Mutating a nanobody against a Sphingomonas helix-turn-helix protein

An arginine on one helix of the target offers a binder both its long side chain and its backbone, right beside a phenylalanine. The target is a Cro/C1-type HTH DNA-binding domain-containing protein from Sphingomonas, and the binder is a nanobody. Nothing here was measured: all structures and effects on binding come from computational prediction.

Target sequence: MTAPLRPLPRLKQLAREINVTVPTLARVIGRSETYFRKRWNADTYLLDLPGEEIETLARFFGVPASELGG

Starting nanobody: QVQLQESGGGLVQAGGSLRLSCVASGRSLSDLTNVWFRQAPGKERKFVAAIMDTDTKYAESVKGRFTISRDNAKNTVHLQMNSLKPEDTAVYYCHSFDFETGEAYWGKGTQVTVSS

Backbone model:
């Protein structure tokens, strides 16, 4: 069940569901692992990524971008 | 442009088996992620199984019963479904993501119905 106010936890849930990790997700958005891991490990519910990167993650997971804060 | 077409769905009794196929055109499946999802009526779409590069992954609910595989010569991904249960009833979708373009592709789905 999605909660639009918590994009980072939602992203982690989606990644866990299909068993993908940071290297794959960084590749999805065309960024380094260091760039993506900084956002992944942030102490926040927010997903601090540009809108285009959020949309690309949403396409990868097959969910609406709004679930990830887009 | 990638097009995906599923086949192999149908009606089967509990405990039976089905083999789904997803044929791709426009791009080699070896250059894409290859994922099966399923969606029961009125429910959220759920992950079933995936191939990413050479690694295979399974939802806990299907592990040990379903096997995903890819035939690169036929540009086809398969889902072998054994020991089927009524709760496996759903439309099964083939999904692929292209890392080079950032685009995703979906098939139209194939219905699997498992009767008790």
């Amino acid at each position: 069940m999605t909660a639009p106010l918590r994009p980072l936890p939602r992203l982690k849930q989606l990644a866990r569901e299909i068993n993908v990790t940071v290297p794959t997700l960084a590749r999805v958005i065309g960024r380094s692992e260091t760039y993506f891991r900084k956002r992944w490990n942030a102490d926040t519910y927010l997903l601090d990524l540009p809108g285009e990167e959020i949309e690309t993650l949403a396409r990868f997971f097959g969910v609406p971008a709004s679930e990830l804060g887009g | 442009q990638v097009q995906l077409q599923e086949s192999g769905g149908g009606l089967v009794q509990a405990g039976g088996s089905l083999r789904l196929s997803c044929v791709a055109s426009g791009r080699s499946l070896s250059d894409l992620t290859n994922v099966w999802f399923r969606q029961a009526p009125g429910k959220e779409r759920k992950f079933v199984a995936a191939i990413m590069d050479t690694d295979t992954k399974y939802a806990e609910s299907v592990k040990g019963r379903f096997t995903i595989s890819r035939d690169n010569a036929k540009n086809t991904v398969h889902l072998q479904m054994n020991s089927l249960k009524p709760e496996d009833t759903a439309v099964y979708y083939c999904h692929s993501f292209d890392f080079e373009t950032g685009e995703a592709y979906w098939g139209k789905g194939t219905q699997v119905t498992v009767s008790s």

Numbering runs sequentially along each chain, not by an antibody scheme. Mutations are always in the binder, and target residues are marked as such.

At the start, the binder's CDR3 loop sets Phe97 against target Val28, Thr56 and Phe60, and Phe99 against target Thr24, Arg27 and Val28. Gly102 and Ala104 meet that arginine, target Arg59. In CDR2, Met52 touches target Val20 and Phe60, Asp53 pairs with target Arg27, and Lys57 reaches target Asn19. Each mutant is made from the running best and compared with it.

Problem. Does G102L cost us anything in predicted binding?

Solution. Yes, a great deal. Leucine keeps the backbone hydrogen bond that glycine makes to target Arg59, but the binder's Asp53 loses its salt bridge to target Arg27. The position may need glycine's small size or backbone freedom. The starting design remains the running best.

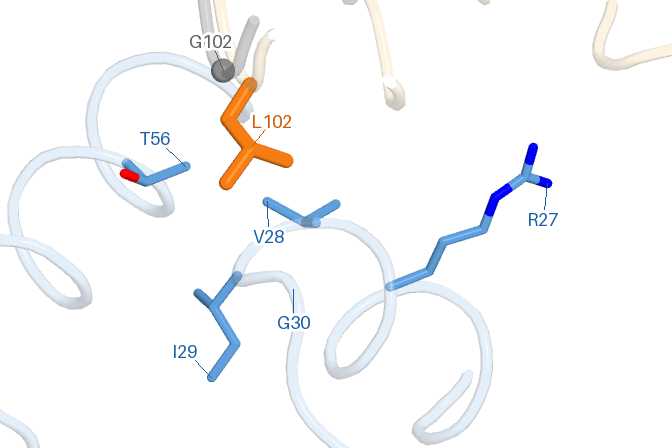
G102L near target Arg27, Val28 and Thr56, with the old side chain gray, the new one orange and target residues blue. Only one of the repeated predictions is pictured each time, with dashes for its possible hydrogen bonds; the description keeps to bonds found in a majority of the models.

Problem. Can you say whether F97Q/G102D/A104F raises predicted binding?

Solution. It doesn't; it lowers it sharply, and the binder cannot be reliably placed. A polar amide replaces the ring against target Val28 and Phe60, while both small residues beside target Arg59 grow. Any of these could be responsible.

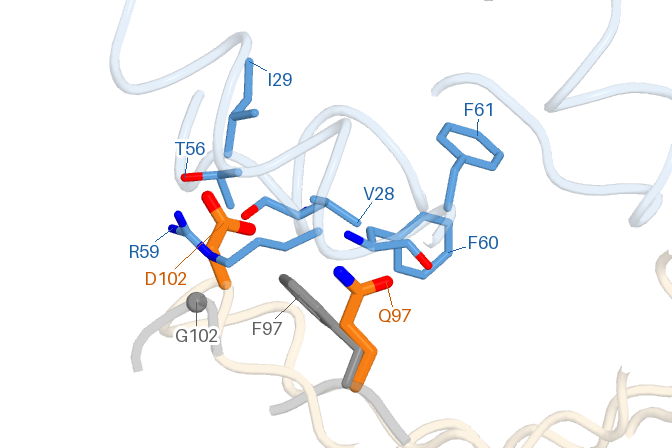
F97Q and G102D laid onto the earlier pose, near target Val28, Arg59 and Phe60.

Problem. Can you tell me if F97Y/F99L/G102F compromises predicted binding?

Solution. Yes, severely, and no dependable pose emerges. The residues remain largely hydrophobic, but both CDR3 rings around target Val28 are altered and bulk replaces Gly102. Shape may matter as much as greasiness.

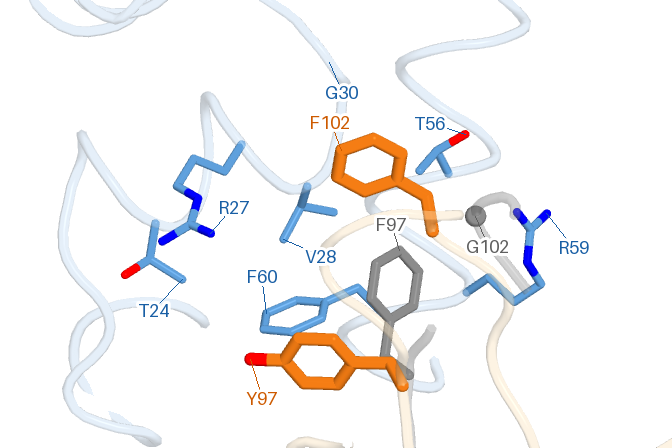
F97Y and G102F near target Val28, Arg59 and Phe60.

Problem. Would ordering E103L give me a better binder than I have now?

Solution. Yes, a better one is predicted. Glutamate and leucine both only graze target Arg59, so the local contacts explain little. Elsewhere, the binder's framework Glu44 gains a salt bridge to target Arg10, possibly through a small adjustment in fit. This mutant becomes the running best.

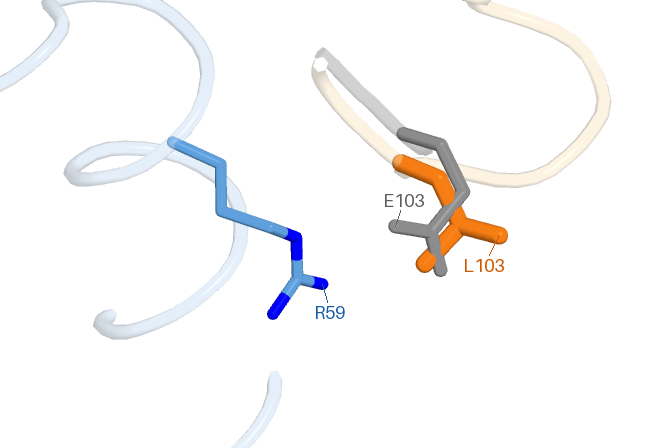
E103L beside target Arg59.

Problem. Does K57R/F97D/L103F cost us any modelled binding?

Solution. Yes, much is lost, and the pose becomes uncertain. Arginine keeps the charge of Lys57, which hydrogen-bonds to the target's Asn19 backbone, and position 103 stays hydrophobic. Aspartate in Phe97's greasy surroundings is the likeliest culprit, though it is not tested alone.

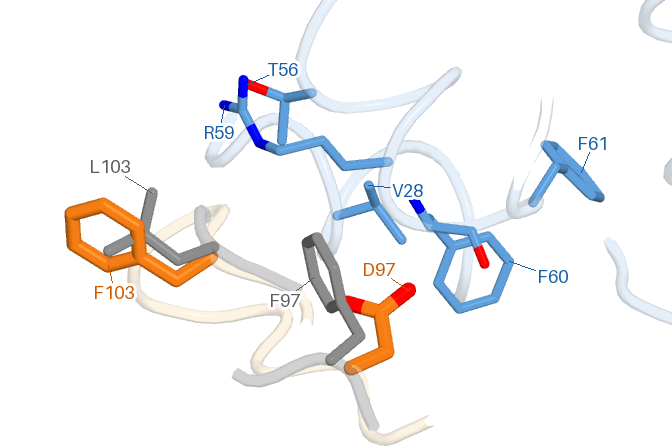
F97D and L103F laid onto the earlier pose, near target Val28, Arg59 and Phe60.

Problem. Does L29V/M52I/D53E raise predicted binding?

Solution. It does. Glu53 keeps the salt bridge to target Arg27 and adds a hydrogen bond to target Thr24, plausibly through its longer reach. Ile52 holds target Val20 but gives up target Phe60, and position 29 in CDR1 makes no lasting contact either way. The binder's Glu44 salt bridge disappears. The three mutations share the credit and enter the running best.

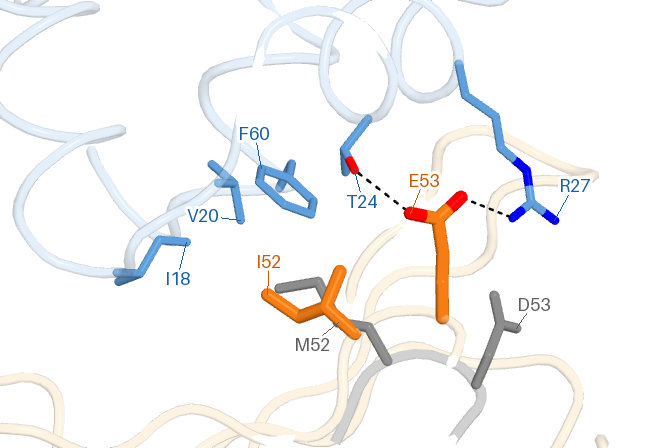
M52I and D53E near target Val20, Thr24, Arg27 and Phe60.

Problem. Is I52V/E53K/G102A expected to compromise binding?

Solution. Yes, badly. Lys53 puts a positive charge beside target Arg27, replacing the salt bridge and hydrogen bond with likely repulsion. The binder's Lys57 loses its bond to target Asn19 and gains contact with target Glu17 and Ile18. Val52 and Ala102 keep the earlier contacts, though losing the glycine may also hurt.

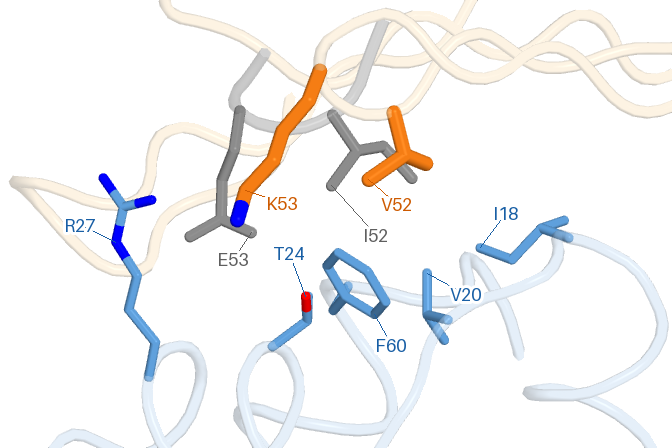
I52V and E53K near target Val20, Thr24 and Arg27.

Problem. Would ordering F97W/G102N/L103P get me a better binder?

Solution. No, a far worse one is predicted, with no trustworthy pose. Tryptophan enlarges the ring against target Phe60, while removing glycine and adding proline restricts the backbone beside target Arg59. The loop may no longer fit.

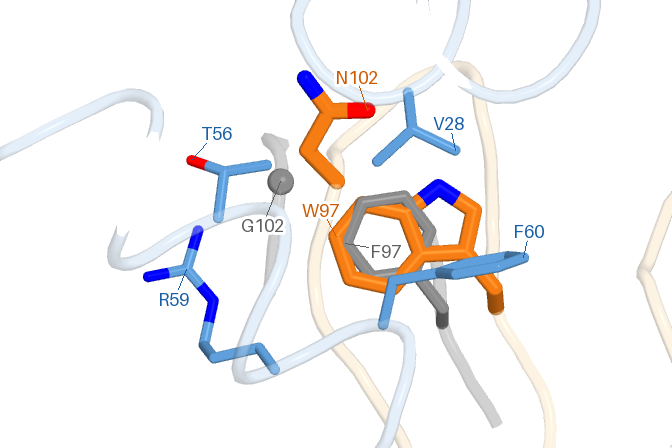
F97W and G102N near target Val28, Arg59 and Phe60.

Problem. Does I52V/E53Y/K57T cost anything in computed binding?

Solution. No cost; predicted binding holds about level. Tyr53 trades the salt bridge for a hydrogen bond to target Arg27 and lies against it, as aromatic rings often do with arginine. Thr57 bonds to the backbone of target Ile18 instead of Asn19, Val52 still touches target Val20, and the binder's Phe99 regains target Thr24. These exchanges seem to balance, and the running best is unchanged.

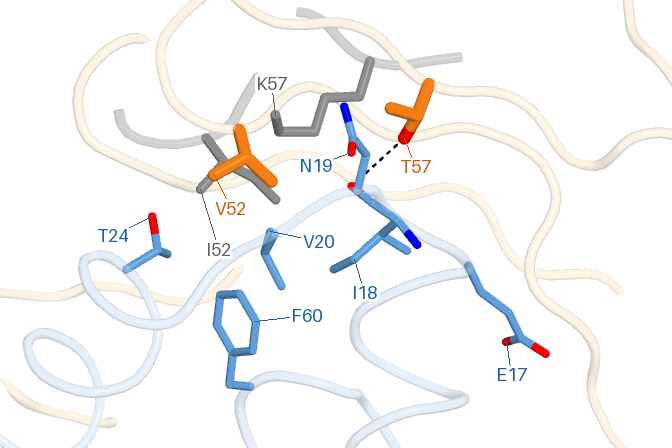
K57T and I52V near target Ile18, Asn19 and Val20.

Problem. Can you say whether T33I/I52F/F99I raises modelled binding?

Solution. It doesn't; it falls steeply, and the docking is unresolved. Larger residues replace Thr33 of CDR1, against target Phe60, and Ile52, against target Val20. Position 99 loses the ring that covers target Arg27 and Val28. Crowding and lost coverage are both plausible.

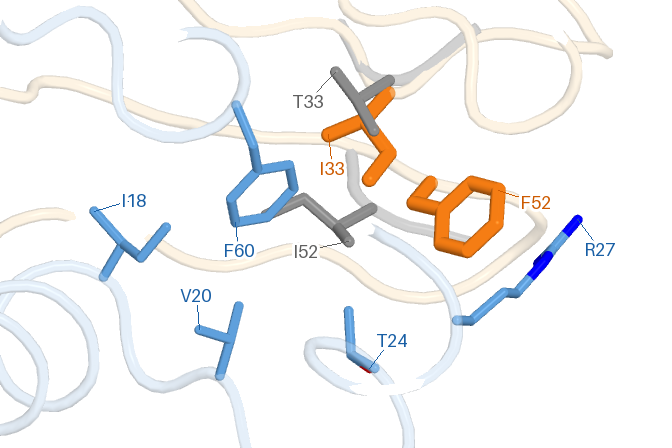
I52F and T33I laid onto the earlier pose, near target Val20 and Phe60.

Problem. Can you tell me if I52H/F97L/F99K compromises predicted binding?

Solution. Yes, heavily, leaving no credible pose. Both CDR3 rings go, a more polar residue faces target Val20, and lysine brings positive charge to a position that touches target Arg27. Each seems a poor match for its neighbours.

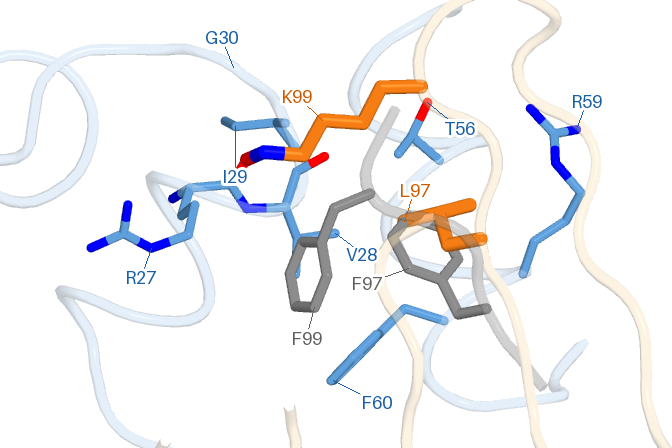
F97L and F99K near target Arg27, Val28 and Phe60.

Problem. Would ordering T33V/F97L/G102K give me a better binder?

Solution. No, the prediction is much worse, and the binder shifts. Leu97 retains only target Thr56, losing target Val28, Arg59 and Phe60. Val33 still meets target Phe60, and Lys102 keeps the backbone bond while reaching target Ile29. The binder's Phe37 finds target Phe61 and Gly62, but contacts with target Val20 and Thr24 are lost. Leucine may be too small to anchor the loop, although Gly102 changes too.

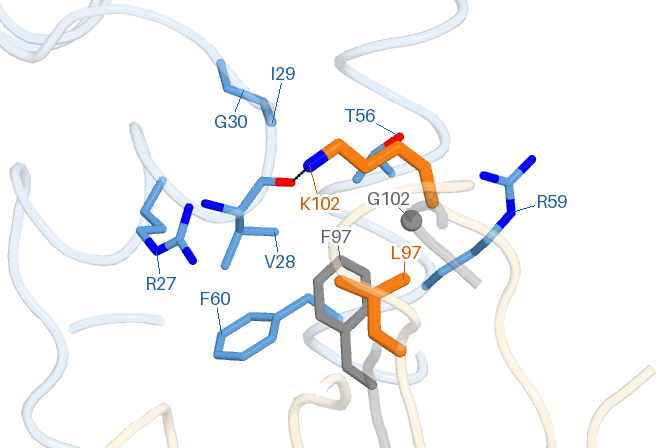
F97L and G102K near target Val28, Ile29, Thr56 and Phe60.

Problem. Does E53G/T54N/L103E cost us predicted binding?

Solution. Yes, binding is lost. Gly53 has no side chain to reach target Thr24 or Arg27, and the binder's Ile52 leaves target Val20. Leu103, which rests against target Arg59 in the running best, reverts to a glutamate that only brushes it. Position 54 makes no lasting contact either way, so the other mutations are likelier causes.

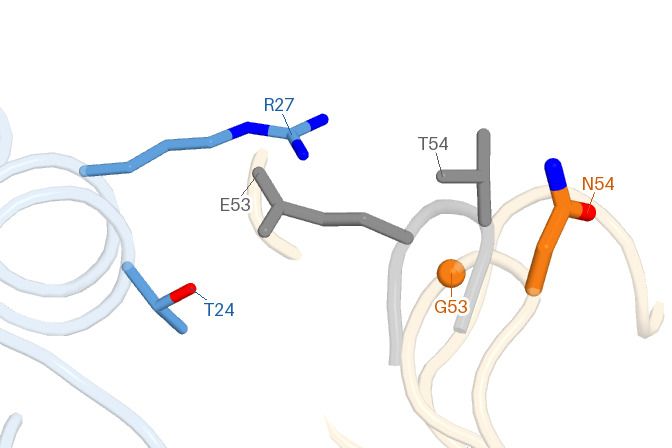
E53G and T54N near target Thr24 and Arg27.

Problem. Does E53W/H95W/A104W raise computed binding?

Solution. It doesn't; it drops greatly, without a convincing pose. The tryptophans replace Glu53's salt bridge, the hydrogen bond from His95 in CDR3 to the target's Arg59 backbone, and the small Ala104 beside that same arginine. So much bulk probably cannot fit.

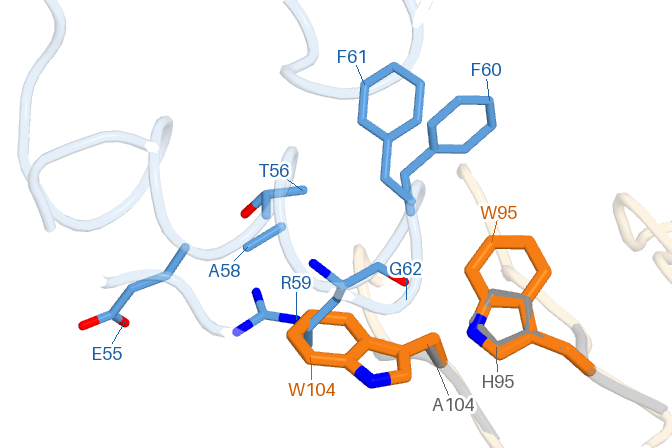
H95W and A104W laid onto the earlier pose, near target Arg59, Phe60 and Gly62.

Problem. Is T33V/F97W/A104D expected to compromise binding?

Solution. Yes, severely, and the binder's placement is unclear. Positions 33 and 97 both touch target Phe60, where tryptophan may be too large. Aspartate might seem a good partner for target Arg59, but any benefit is invisible in this combination.

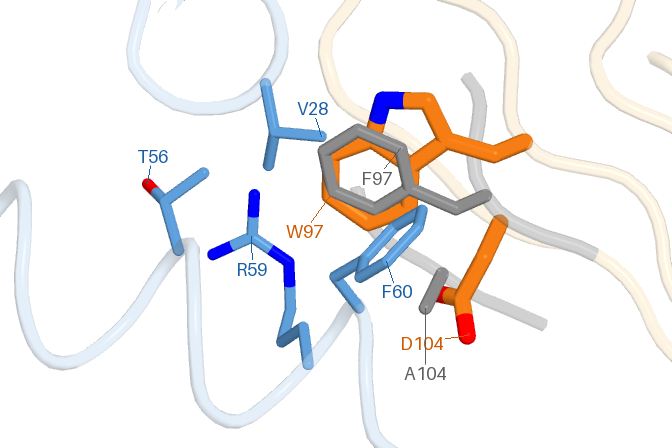
F97W and A104D near target Arg59 and Phe60.

Problem. Would ordering F97V/G102W/L103W improve on what I have?

Solution. No, a far worse binder is predicted, with no reliable pose. Valine probably underfills the space between target Val28 and Phe60, while large rings arrive beside target Arg59. Extra hydrophobic surface nearby does not appear to compensate.

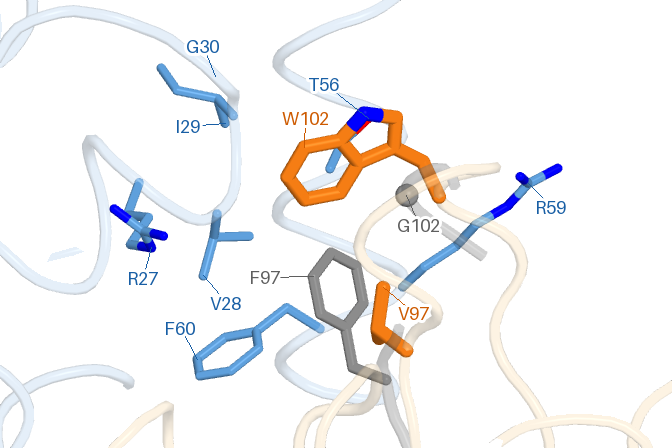
G102W and F97V near target Val28, Arg59 and Phe60.

Problem. Does G102D cost us any modelled binding?

Solution. Yes, a large amount. Aspartate keeps the backbone bond to target Arg59 and even adds contact with target Thr56, so the contacts do not explain the loss. Since leucine alone is also costly, the likely requirement is glycine itself.

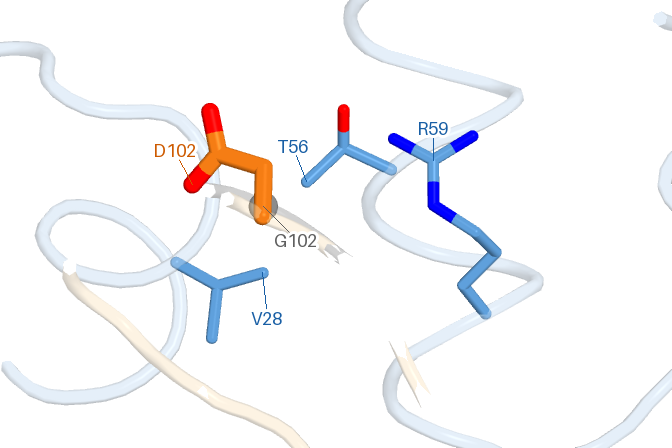
G102D near target Val28, Thr56 and Arg59.

Problem. Can you say whether I52L/F97S/A104S raises predicted binding?

Solution. It doesn't; it lowers it drastically, and no pose is dependable. The changes facing target Val20 and Arg59 are conservative, but serine at 97 removes the ring from the hydrophobic patch. That is the probable cause, though it is not isolated.

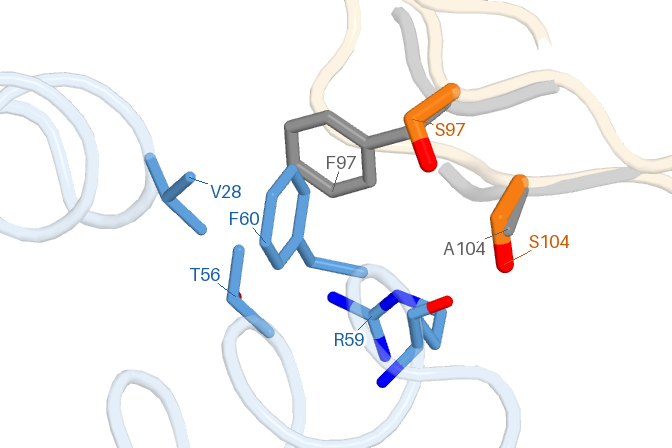
F97S and A104S laid onto the earlier pose, near target Val28, Arg59 and Phe60.

Problem. Can you tell me if S28A/T54G/D55E compromises predicted binding?

Solution. It doesn't; it strengthens it. Position 28 in CDR1 and positions 54 and 55 in CDR2 make no lasting target contact before or after, so contacts cannot explain the gain. An effect on loop shape is possible. This mutant becomes the running best.

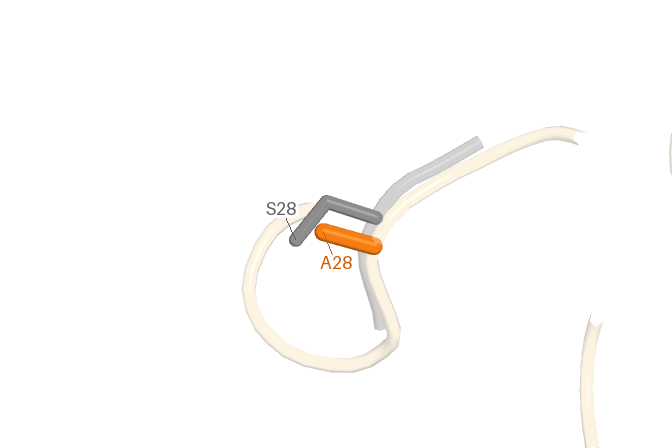
S28A, with no target residue close enough to be drawn.

The overall best carries S28A/L29V/M52I/D53E/T54G/D55E/E103L. It is predicted to bind far better than the start, with a confidently modelled interface.

Final nanobody: QVQLQESGGGLVQAGGSLRLSCVASGRAVSDLTNVWFRQAPGKERKFVAAIIEGETKYAESVKGRFTISRDNAKNTVHLQMNSLKPEDTAVYYCHSFDFETGLAYWGKGTQVTVSS

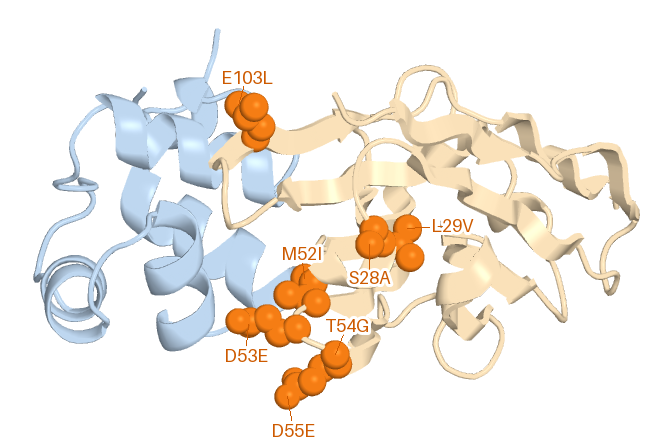
The whole final complex, target pale blue and binder pale orange, with side chains that differ from the start as orange spheres.

For this target, the predictions favor phenylalanine at binder position 97, against target Val28, Thr56, Arg59 and Phe60, and another at 99, over target Arg27 and Val28. Every mutant altering either fares far worse, although always alongside other mutations. Around target Arg59, they favor glycine at 102, leucine over glutamate at 103, and retaining His95 and Ala104.

In CDR2, they favor a medium-sized aliphatic residue at 52 for target Val20, and a partner for target Arg27 at 53: glutamate, with tyrosine tolerated in one combination. Position 57 suits a hydrogen-bond donor for the target backbone at Ile18 or Asn19. Framework Phe47, on target Glu17 and Ile18, and Trp106, on target Gly62, complete the interface but are never varied. The predictions argue against any side chain at 102, positive charge facing target Arg27, and added bulk crowding target Arg59 and Phe60.